Nanobody design against a bacterial MoaD/ThiS family protein

The surface this nanobody covers runs from the edge of a target beta strand, across neighbouring loops, to a short helix rich in charged side chains. All structures and binding changes here are a model's predictions, not observations.

Target sequence: MQEEQNITVFVKLYAILAKYAGVPIMHQPLRLEIPAGTRLLQLFERLGIPDDEVKTAFVNSTMQPPEYVLREGDHVGIFPPVGGGATEHSVCGII

Starting nanobody: QVQLAETGGGLVQPGGARTLSCAASESITNLNTMGWYRQAPGKPRELVAEINIDGKTFYGDSLKGRFTISRDNAANTVNLQMNNLAPEDTALYYCNADRLRGYTLNNYWGQGTQVTVSS

Predicted starting complex, target first:
Amino acid sequence: MQEEQNITVFVKLYAILAKYAGVPIMHQPLRLEIPAGTRLLQLFERLGIPDDEVKTAFVNSTMQPPEYVLREGDHVGIFPPVGGGATEHSVCGII
Amino acid sequence: QVQLAETGGGLVQPGGARTLSCAASESITNLNTMGWYRQAPGKPRELVAEINIDGKTFYGDSLKGRFTISRDNAANTVNLQMNNLAPEDTALYYCNADRLRGYTLNNYWGQGTQVTVSS
């Protein structure tokens, strides 16, 4: 089994970022199997999200920098910049 | 299930070059991110390079400039060009790929190919 080589994380893309999920928004969070040691920055790249479209990422309700190393079972919320549309009106306050 | 097969490993003299290739059991145009990782004995597996479906690349911190990843859709391979190899590059090199199906992204590993740089 290759479990030590991979981790599983759960990712929710907020507001306009939902388009990068590749599925209808109602089917988030996405369950992602990724290599152990993957950083948040790499996660954004794997999802095809440009760096300037990510304002904030929360991991288990704690804001984390792009250098954060993801861990098994992490719940990740990714938010666009304020003023990029629905962020001020659509975010549930996890910022 | 996606199967990945690495080729191109072997013994290399310091300063030498080598190209690793990774073939996939399905079209690589159906895969999201493909890449190469390496693991030296007693060390954790580390990113060498990855390339996403639109061709953007990302390299491990210490490897940029010596190694180049590319996709060859016609050959159905992802290739790692390694230049100016040093003993510190001795490791088992693994191909990695992910595939999105429905609401799940799955990640697959090859068996690895050994690159040994002997002084």
């Amino acid at each position: 089994m290759q479990e030590e080589q991979n981790i599983t994380v759960f990712v929710k893309l907020y507001a306009i970022l939902a388009k990068y999920a590749g599925v209808p928004i109602m089917h988030q969070p996405l369950r992602l199997e990724i290599p152990a040691g993957t950083r948040l920055l790499q996660l954004f790249e794997r999802l095809g999200i440009p760096d300037d479209e990510v304002k904030t990422a929360f991991v288990n309700s704690t804001m984390q920098p792009p250098e954060y190393v993801l861990r098994e079972g992490d719940h990740v919320g990714i938010f666009p910049p304020v003023g990029g549309g629905a962020t001020e009106h659509s975010v549930c306050g996890i910022i | 299930q996606v199967q990945l097969a690495e080729t191109g490993g072997g013994l290399v003299q310091p300063g030498g070059a080598r190209t690793l290739s990774c073939a996939a059991s399905e079209s690589i145009t159906n895969l999201n991110t493909m890449g190469w990782y390496r693991q030296a004995p007693g060390k954790p597996r580390e990113l060498v390079a990855e390339i996403n479906i639109d061709g953007k690349t990302f390299y491990g911190d210490s490897l940029k400039g010596r190694f180049t990843i590319s996709r060859d859709n016609a050959a159905n391979t992802v290739n790692l060009q390694m230049n100016n190899l040093a003993p510190e590059d001795t490791a088992l090199y693994y191909c990695n790929a992910d595939r999105l199906r429905g609401y799940t992204l799955n990640n697959y590993w090859g068996q690895g190919t050994q690159v040994t740089v002997s002084s």

Numbering is sequential along each chain, not by an antibody scheme, and every swap is in the binder. At the start, the binder's CDR3 loop pairs backbone to backbone with target Arg31 and Glu33, while binder Thr33, Tyr37, Glu50 and Asp98 surround target Arg46 on the helix. Each candidate is built on, and compared with, the best design so far.

The first candidate swaps threonine 33 to serine in CDR1 and leucine 100 to glutamate in CDR3. The threonine packs against target Arg46, and the leucine grazes target Ala21. Were the binder to take on both, the predicted result would be a loss of binding. No reliable pose emerges. A lost methyl group or a new charge beside a nonpolar spot could be responsible, and neither swap is kept.

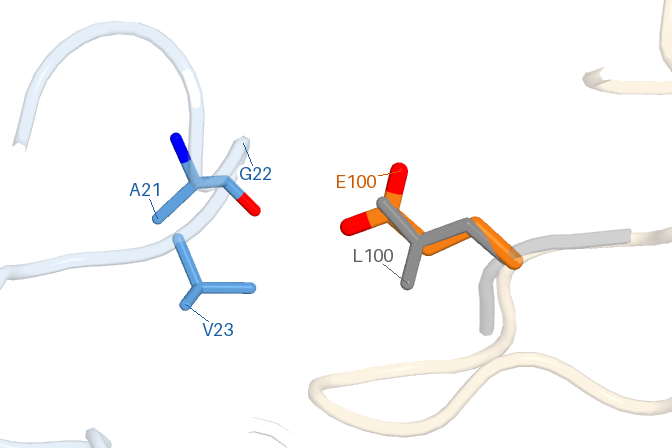
Leucine 100 to glutamate, overlaid on the earlier pose near target Ala21, Gly22 and Val23, with the old side chain gray, the new one orange and target residues blue. In every panel, a dashed line is a polar contact in that particular model; only those that persist from model to model count as bonds in the text.

Next come threonine 104 to tyrosine and leucine 105 to glutamate, both in CDR3. Thr104 brushes target Arg31, while Leu105 makes the backbone hydrogen bonds to target Arg31 and Glu33 and packs against target Leu32. The model suggests that the pair leaves affinity lower than before. It finds no dependable pose, perhaps because a carboxylate sits poorly against leucine, though the bulky tyrosine may contribute. Both are dropped.

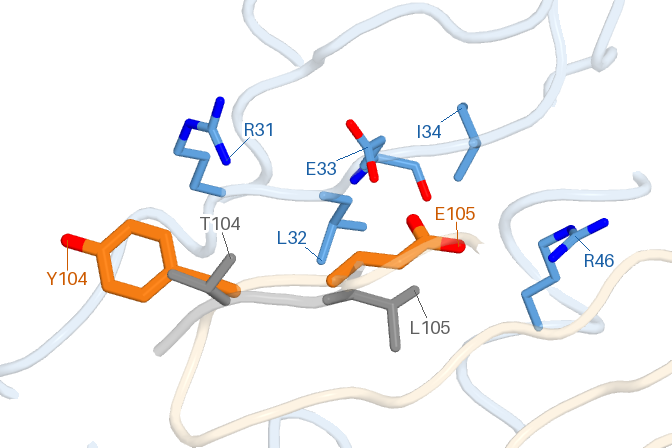
Leucine 105 to glutamate and threonine 104 to tyrosine, overlaid on the earlier pose beside target Arg31 to Ile34 and Arg46.

Asparagine 32 to arginine changes a CDR1 residue with no lasting target contact. Predicted affinity after this swap: greatly improved. The arginine hydrogen bonds to the backbone of target Arg46 and Leu47, and binder Tyr103 moves from target His27 to Gln28. The end of a helix exposes carbonyl oxygens, which a long, positive hydrogen bond donor probably suits. This becomes the best design so far.

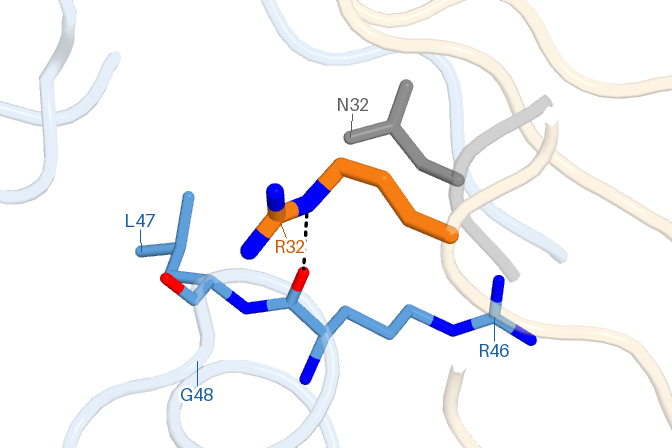
Asparagine 32 to arginine, with target Arg46, Leu47 and Gly48.

Threonine 104 to leucine alters a residue that only skims target Arg31. Flag on this swap: possible large affinity loss in the model. No trustworthy pose remains, which so faint a contact does not explain. Threonine's branched side chain may help hold CDR3 in its strand shape, and it stays.

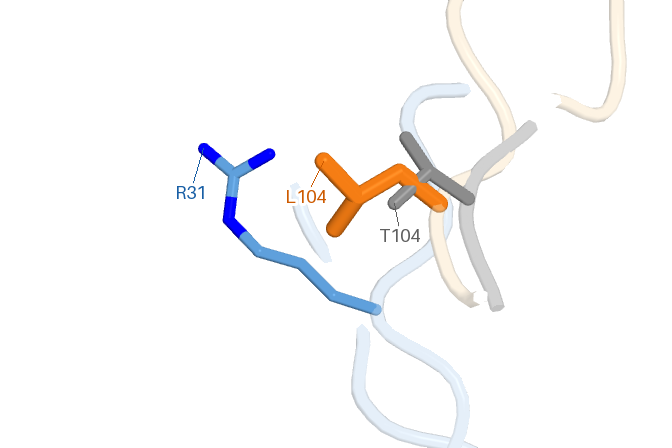
Threonine 104 to leucine, with target Arg31.

Threonine 33 to proline replaces a side chain resting against target Arg46. As long as the proline is included, the binder is expected to underperform the best design so far. Proline still packs there, and binder Glu50, Asn52 and Asn107 even add contacts, so the interface offers no clear cause. The ring may constrain CDR1 awkwardly, and the swap is set aside.

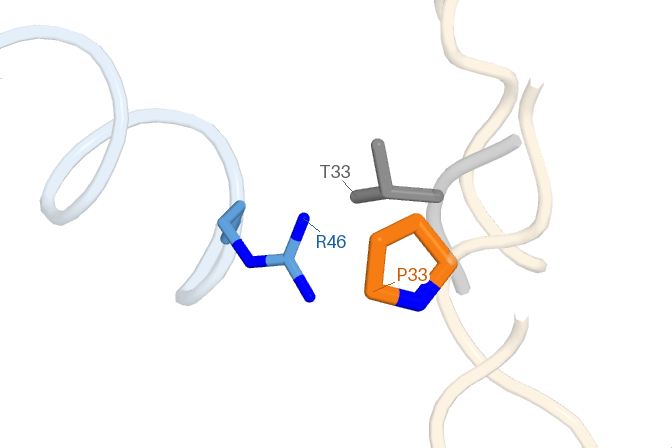
Threonine 33 to proline, with target Arg46.

Leucine 100 to aspartate revisits the light contact with target Ala21. Were the binder to adopt it, the computed result would be a large loss of binding. The model cannot place the binder with confidence. Together with the earlier glutamate, this suggests that negative charge is unwelcome here, so leucine remains.

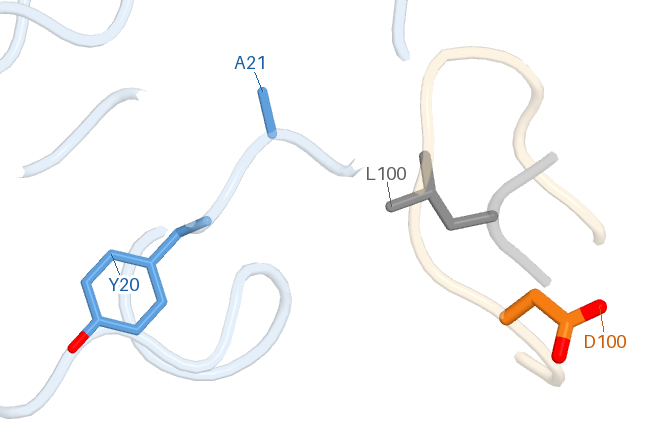
Leucine 100 to aspartate, with target Tyr20 and Ala21.

The next candidate combines arginine 32 to serine with glycine 102 to alanine in CDR3. The arginine bonds to the backbone of target Arg46 and Leu47, and the glycine lies lightly against target Ala21, Val23 and Leu30. The model suggests that these leave affinity far lower than before. Neither new residue holds a contact, and binder Tyr103 returns to target His27. Serine is probably too short to reach the helix, although the alanine may also disturb its loop. Both are discarded.

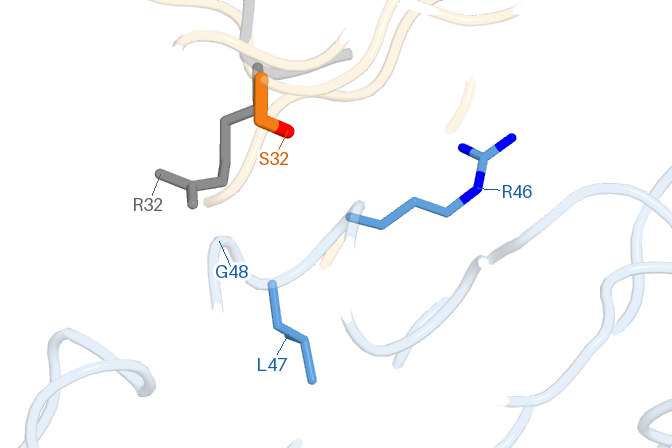
Arginine 32 to serine, with target Arg46, Leu47 and Gly48.

Lysine 56 to leucine in CDR2 is paired with asparagine 96 to phenylalanine in CDR3. The lysine forms salt bridges with target Glu45 and Asp51, and the asparagine hydrogen bonds to target Arg46. Modelled affinity after the pair: reduced. The leucine makes no steady contact, the phenylalanine packs against target Arg46, and the pose shifts. Binder Thr33 and Tyr37 lose their hold, and binder Arg32 comes close to the like charge of target Arg46. Either lost salt bridges or added bulk could explain this, and neither swap continues.

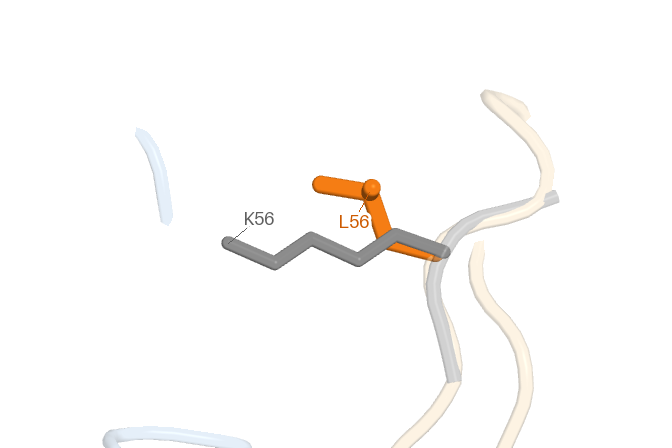
Lysine 56 to leucine, with the old binder overlaid on the new pose and no target residue near enough to draw.

Arginine 32 to glutamate and aspartate 98 to glutamate change, respectively, the donor to the target helix backbone and a salt bridge partner of target Arg46. Flag on this pair: possible large drop in predicted affinity. No convincing pose is found. Glutamate cannot donate hydrogen bonds to carbonyls as arginine does, but the longer acid at 98 may matter too. The pair is dropped.

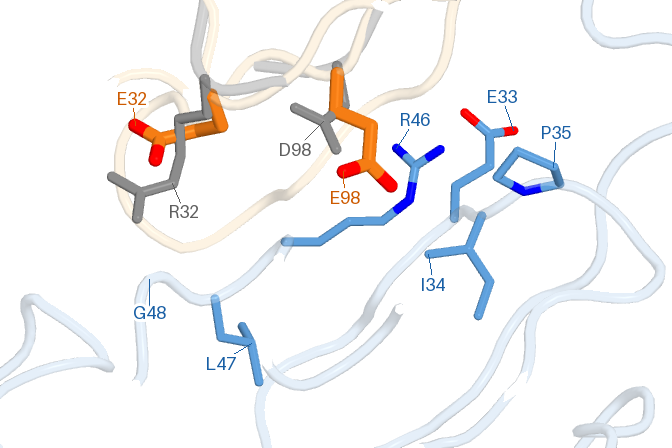
Arginine 32 to glutamate and aspartate 98 to glutamate, overlaid on the earlier pose near target Glu33 to Pro35 and Arg46 to Gly48.

Leucine 105 to methionine comes with asparagine 106 to arginine. Leu105 pairs with the target strand and packs against target Leu32, while Asn106 grazes target Glu33. As long as both are included, the binder is predicted to outbind the best design so far. The two positions keep the same contacts, and binder Leu100 now packs against target Ala21. Flexible methionine may fit better, or arginine may be attracted to the nearby glutamate, but their effects cannot be separated. Both are carried forward.

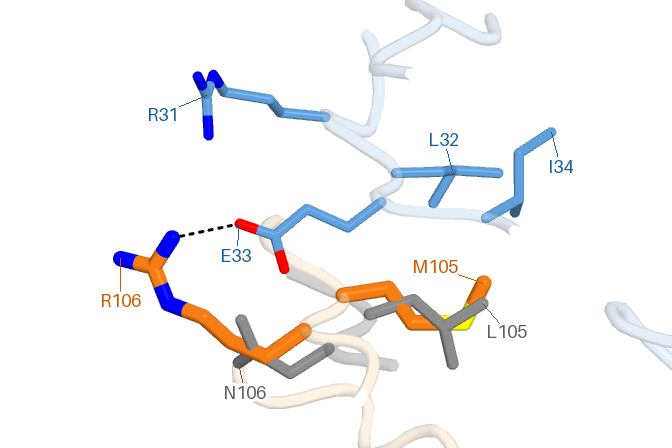
Leucine 105 to methionine and asparagine 106 to arginine, with target Arg31, Leu32, Glu33 and Ile34.

Aspartate 98 to glutamate, now alone, lengthens the side chain that bridges to target Arg46. Were the binder to take it on, the predicted result would be a steep loss of binding. The salt bridge survives with added packing, and binder Tyr103 reaches target Pro24. However, binder Arg32 loses a bond it now has to the backbone of target Tyr20, and binder Leu100 leaves target Ala21. The extra length seems to crowd the site, so the swap is not kept.

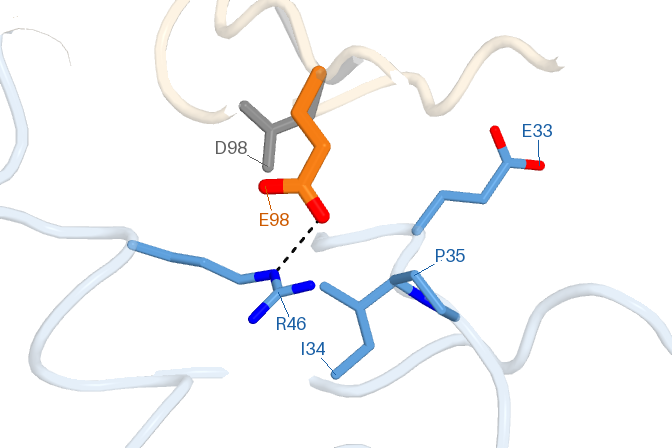
Aspartate 98 to glutamate, with target Glu33, Ile34, Pro35 and Arg46.

Tyrosine 103 to histidine changes a CDR3 residue that lies against target Val23, Gln28 and Leu30 and pairs with the backbone of target Arg31. The model suggests that this leaves affinity lower than before. Histidine retains those contacts and adds a hydrogen bond to target Gln28, but the packing of binder Leu100 is lost. A smaller, more polar ring probably covers this patch less well. Tyrosine stays.

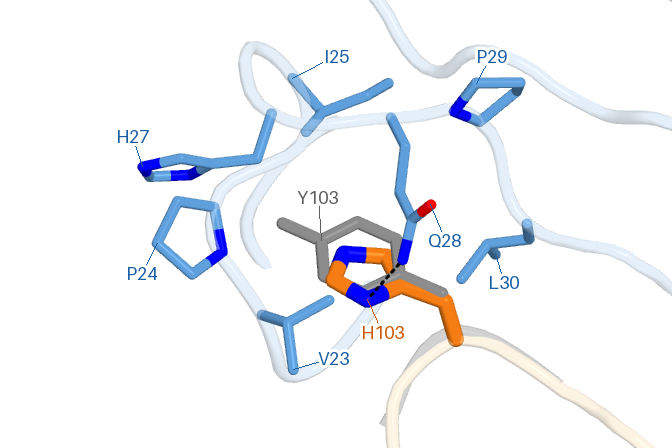
Tyrosine 103 to histidine, with target Val23, His27, Gln28 and Leu30.

Another candidate joins arginine 32 to lysine with tyrosine 103 to histidine. The arginine bonds to the backbone of target Tyr20 and Leu47, and the tyrosine covers the patch around target Val23. Computed affinity after both: reduced. Lysine only packs against target Leu47, while histidine keeps the tyrosine's contacts and binder Leu100 again loses its packing. Charge alone apparently does not reproduce arginine's bonds, but histidine is already unfavourable by itself, so lysine's cost is uncertain. Neither is retained.

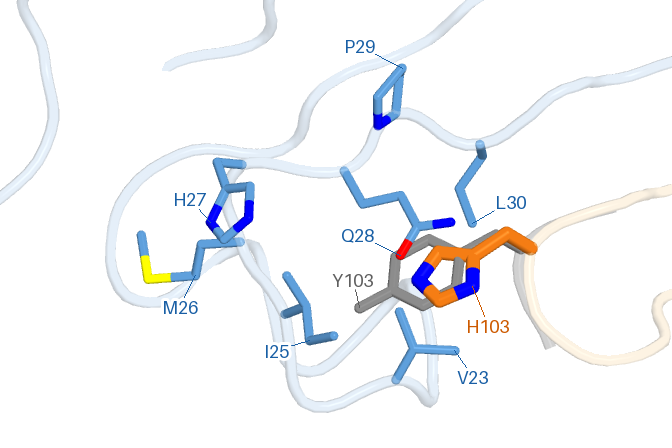
Tyrosine 103 to histidine, with target Val23, Gln28, Pro29 and Leu30.

Asparagine 96 to glycine removes a side chain that now just brushes target Pro35 and Arg46. Flag on this swap: possible large loss of modelled affinity. Glycine holds no contact, and although binder Tyr103 and Asn107 gain some, the links to target Tyr20 and Ala21 disappear. Asparagine may brace the base of CDR3, and it remains in place.

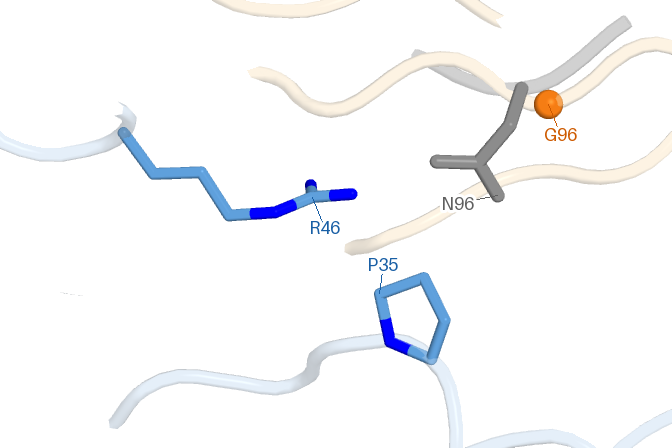
Asparagine 96 to glycine, with target Pro35 and Arg46.

Phenylalanine 58 to valine in CDR2 accompanies tyrosine 103 to leucine. The phenylalanine packs against target Leu41 and Gln42, and the tyrosine against target Val23, Gln28 and Leu30. As long as these swaps are included, the binder is expected to trail the best design so far. Leucine preserves the tyrosine's contacts, but valine only grazes target Glu45, and binder Arg32 loses target Tyr20. Either smaller side chain may leave too much surface uncovered. Both are dropped.

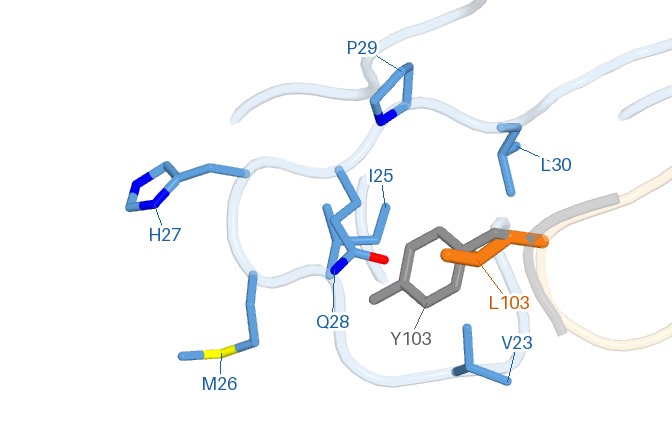
Tyrosine 103 to leucine, with target Val23, His27, Gln28 and Leu30.

Threonine 33 to phenylalanine is tried with asparagine 96 to serine. The threonine packs against target Arg46, and the asparagine lightly meets target Pro35 and Arg46. Were the binder to take on both, the model would predict a loss of binding. The new ring contacts target Glu45 and Arg46, serine holds nothing, and binder Phe58 and Leu100 lose packing. The ring may displace its neighbours, or serine may support the loop poorly. Neither is adopted.

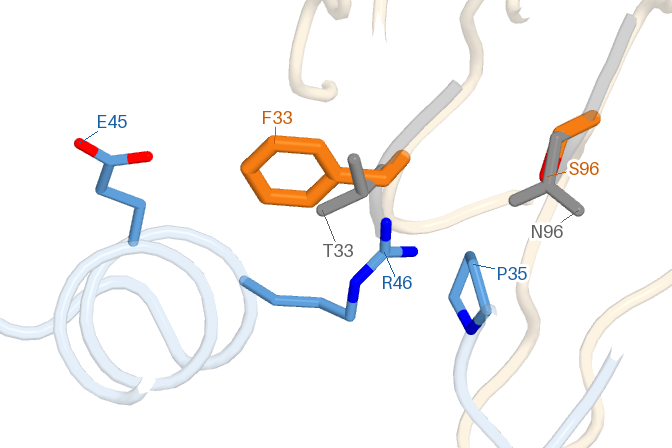
Threonine 33 to phenylalanine and asparagine 96 to serine, with target Pro35, Glu45 and Arg46.

Aspartate 54 to asparagine and phenylalanine 58 to isoleucine both lie in CDR2. The aspartate has no stable contact, and the phenylalanine rests on target Leu41 and Gln42. The model suggests that the pair leaves affinity higher than before. Asparagine brushes target Gly48, isoleucine extends the packing to target Glu45, and binder Glu50 and Asn52 gain hydrogen bonds to target Gln42 and Glu45, respectively. Removing a negative charge near target acids may help, as may a closer fit at 58. Both are kept.

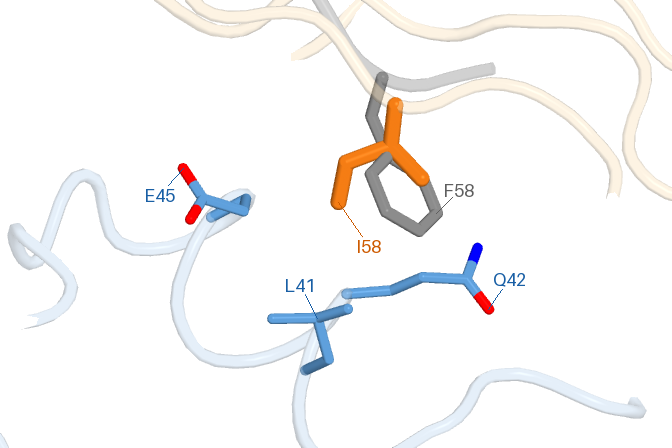
Phenylalanine 58 to isoleucine, with target Leu41, Gln42 and Glu45.

Aspartate 98 to glycine removes a side chain that forms a salt bridge with target Arg46. Predicted affinity after this swap: improved. Glycine scarcely meets the arginine, but binder Thr33 now hydrogen bonds to it. Binder Tyr37 switches from that arginine to target Gln42, which binder Glu50 releases, and binder Asn107 bonds to target Asn6. Given the glutamate result, room seems to matter more here than a second acid alongside binder Glu50. The swap is kept.

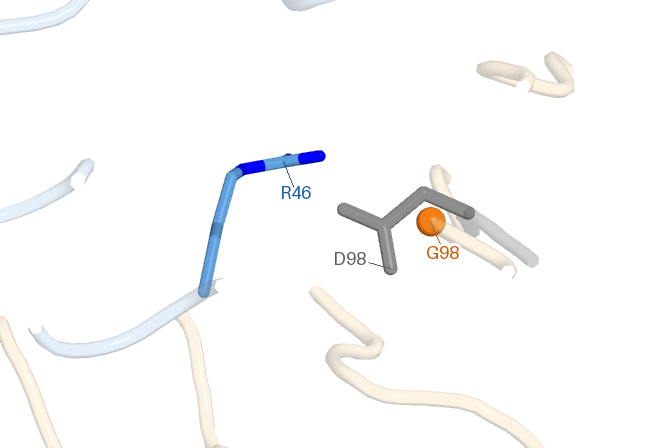
Aspartate 98 to glycine, with target Arg46.

The best design overall carries Arg32, Asn54, Ile58, Gly98, Met105 and Arg106. It has a confidently modelled interface and is predicted to bind far better than the start.

Final nanobody: QVQLAETGGGLVQPGGARTLSCAASESITNLRTMGWYRQAPGKPRELVAEININGKTIYGDSLKGRFTISRDNAANTVNLQMNNLAPEDTALYYCNAGRLRGYTMRNYWGQGTQVTVSS

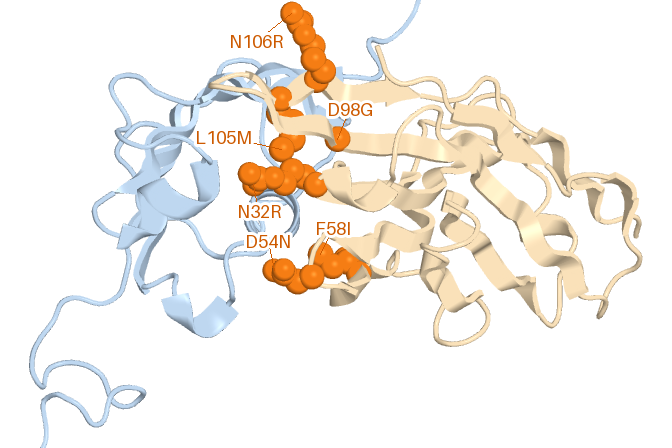
The final complex, with the target pale blue, the binder pale orange and the side chains that differ from the start as orange spheres.

Along the target's strand, the predictions favor backbone pairing through binder positions 103 and 105, with tyrosine at 103 covering target Val23, Gln28 and Leu30, and methionine at 105 against target Leu32, accompanied by Arg106. They favor keeping binder Thr104 and a nonpolar Leu100. Binder Asn107, Trp109 and Arg45, never varied, cover the area around target Gln5, Asn6 and Pro35.

At the helix, the predictions favor arginine at binder position 32 to reach backbone carbonyls, and compact polar Thr33 and Asn96 around target Arg46, with Glu50 supplying the salt bridge and Gly98 leaving room. In CDR2 they favor Lys56 facing target Glu45 and Asp51, and neutral Asn54 together with nonpolar Ile58. They argue against an acid at binder position 100, glutamate at 98, leucine at 104, histidine at 103, proline at 33 and glycine at 96. Glutamate at 32 or 105 also looks risky, though each was tried only alongside another swap.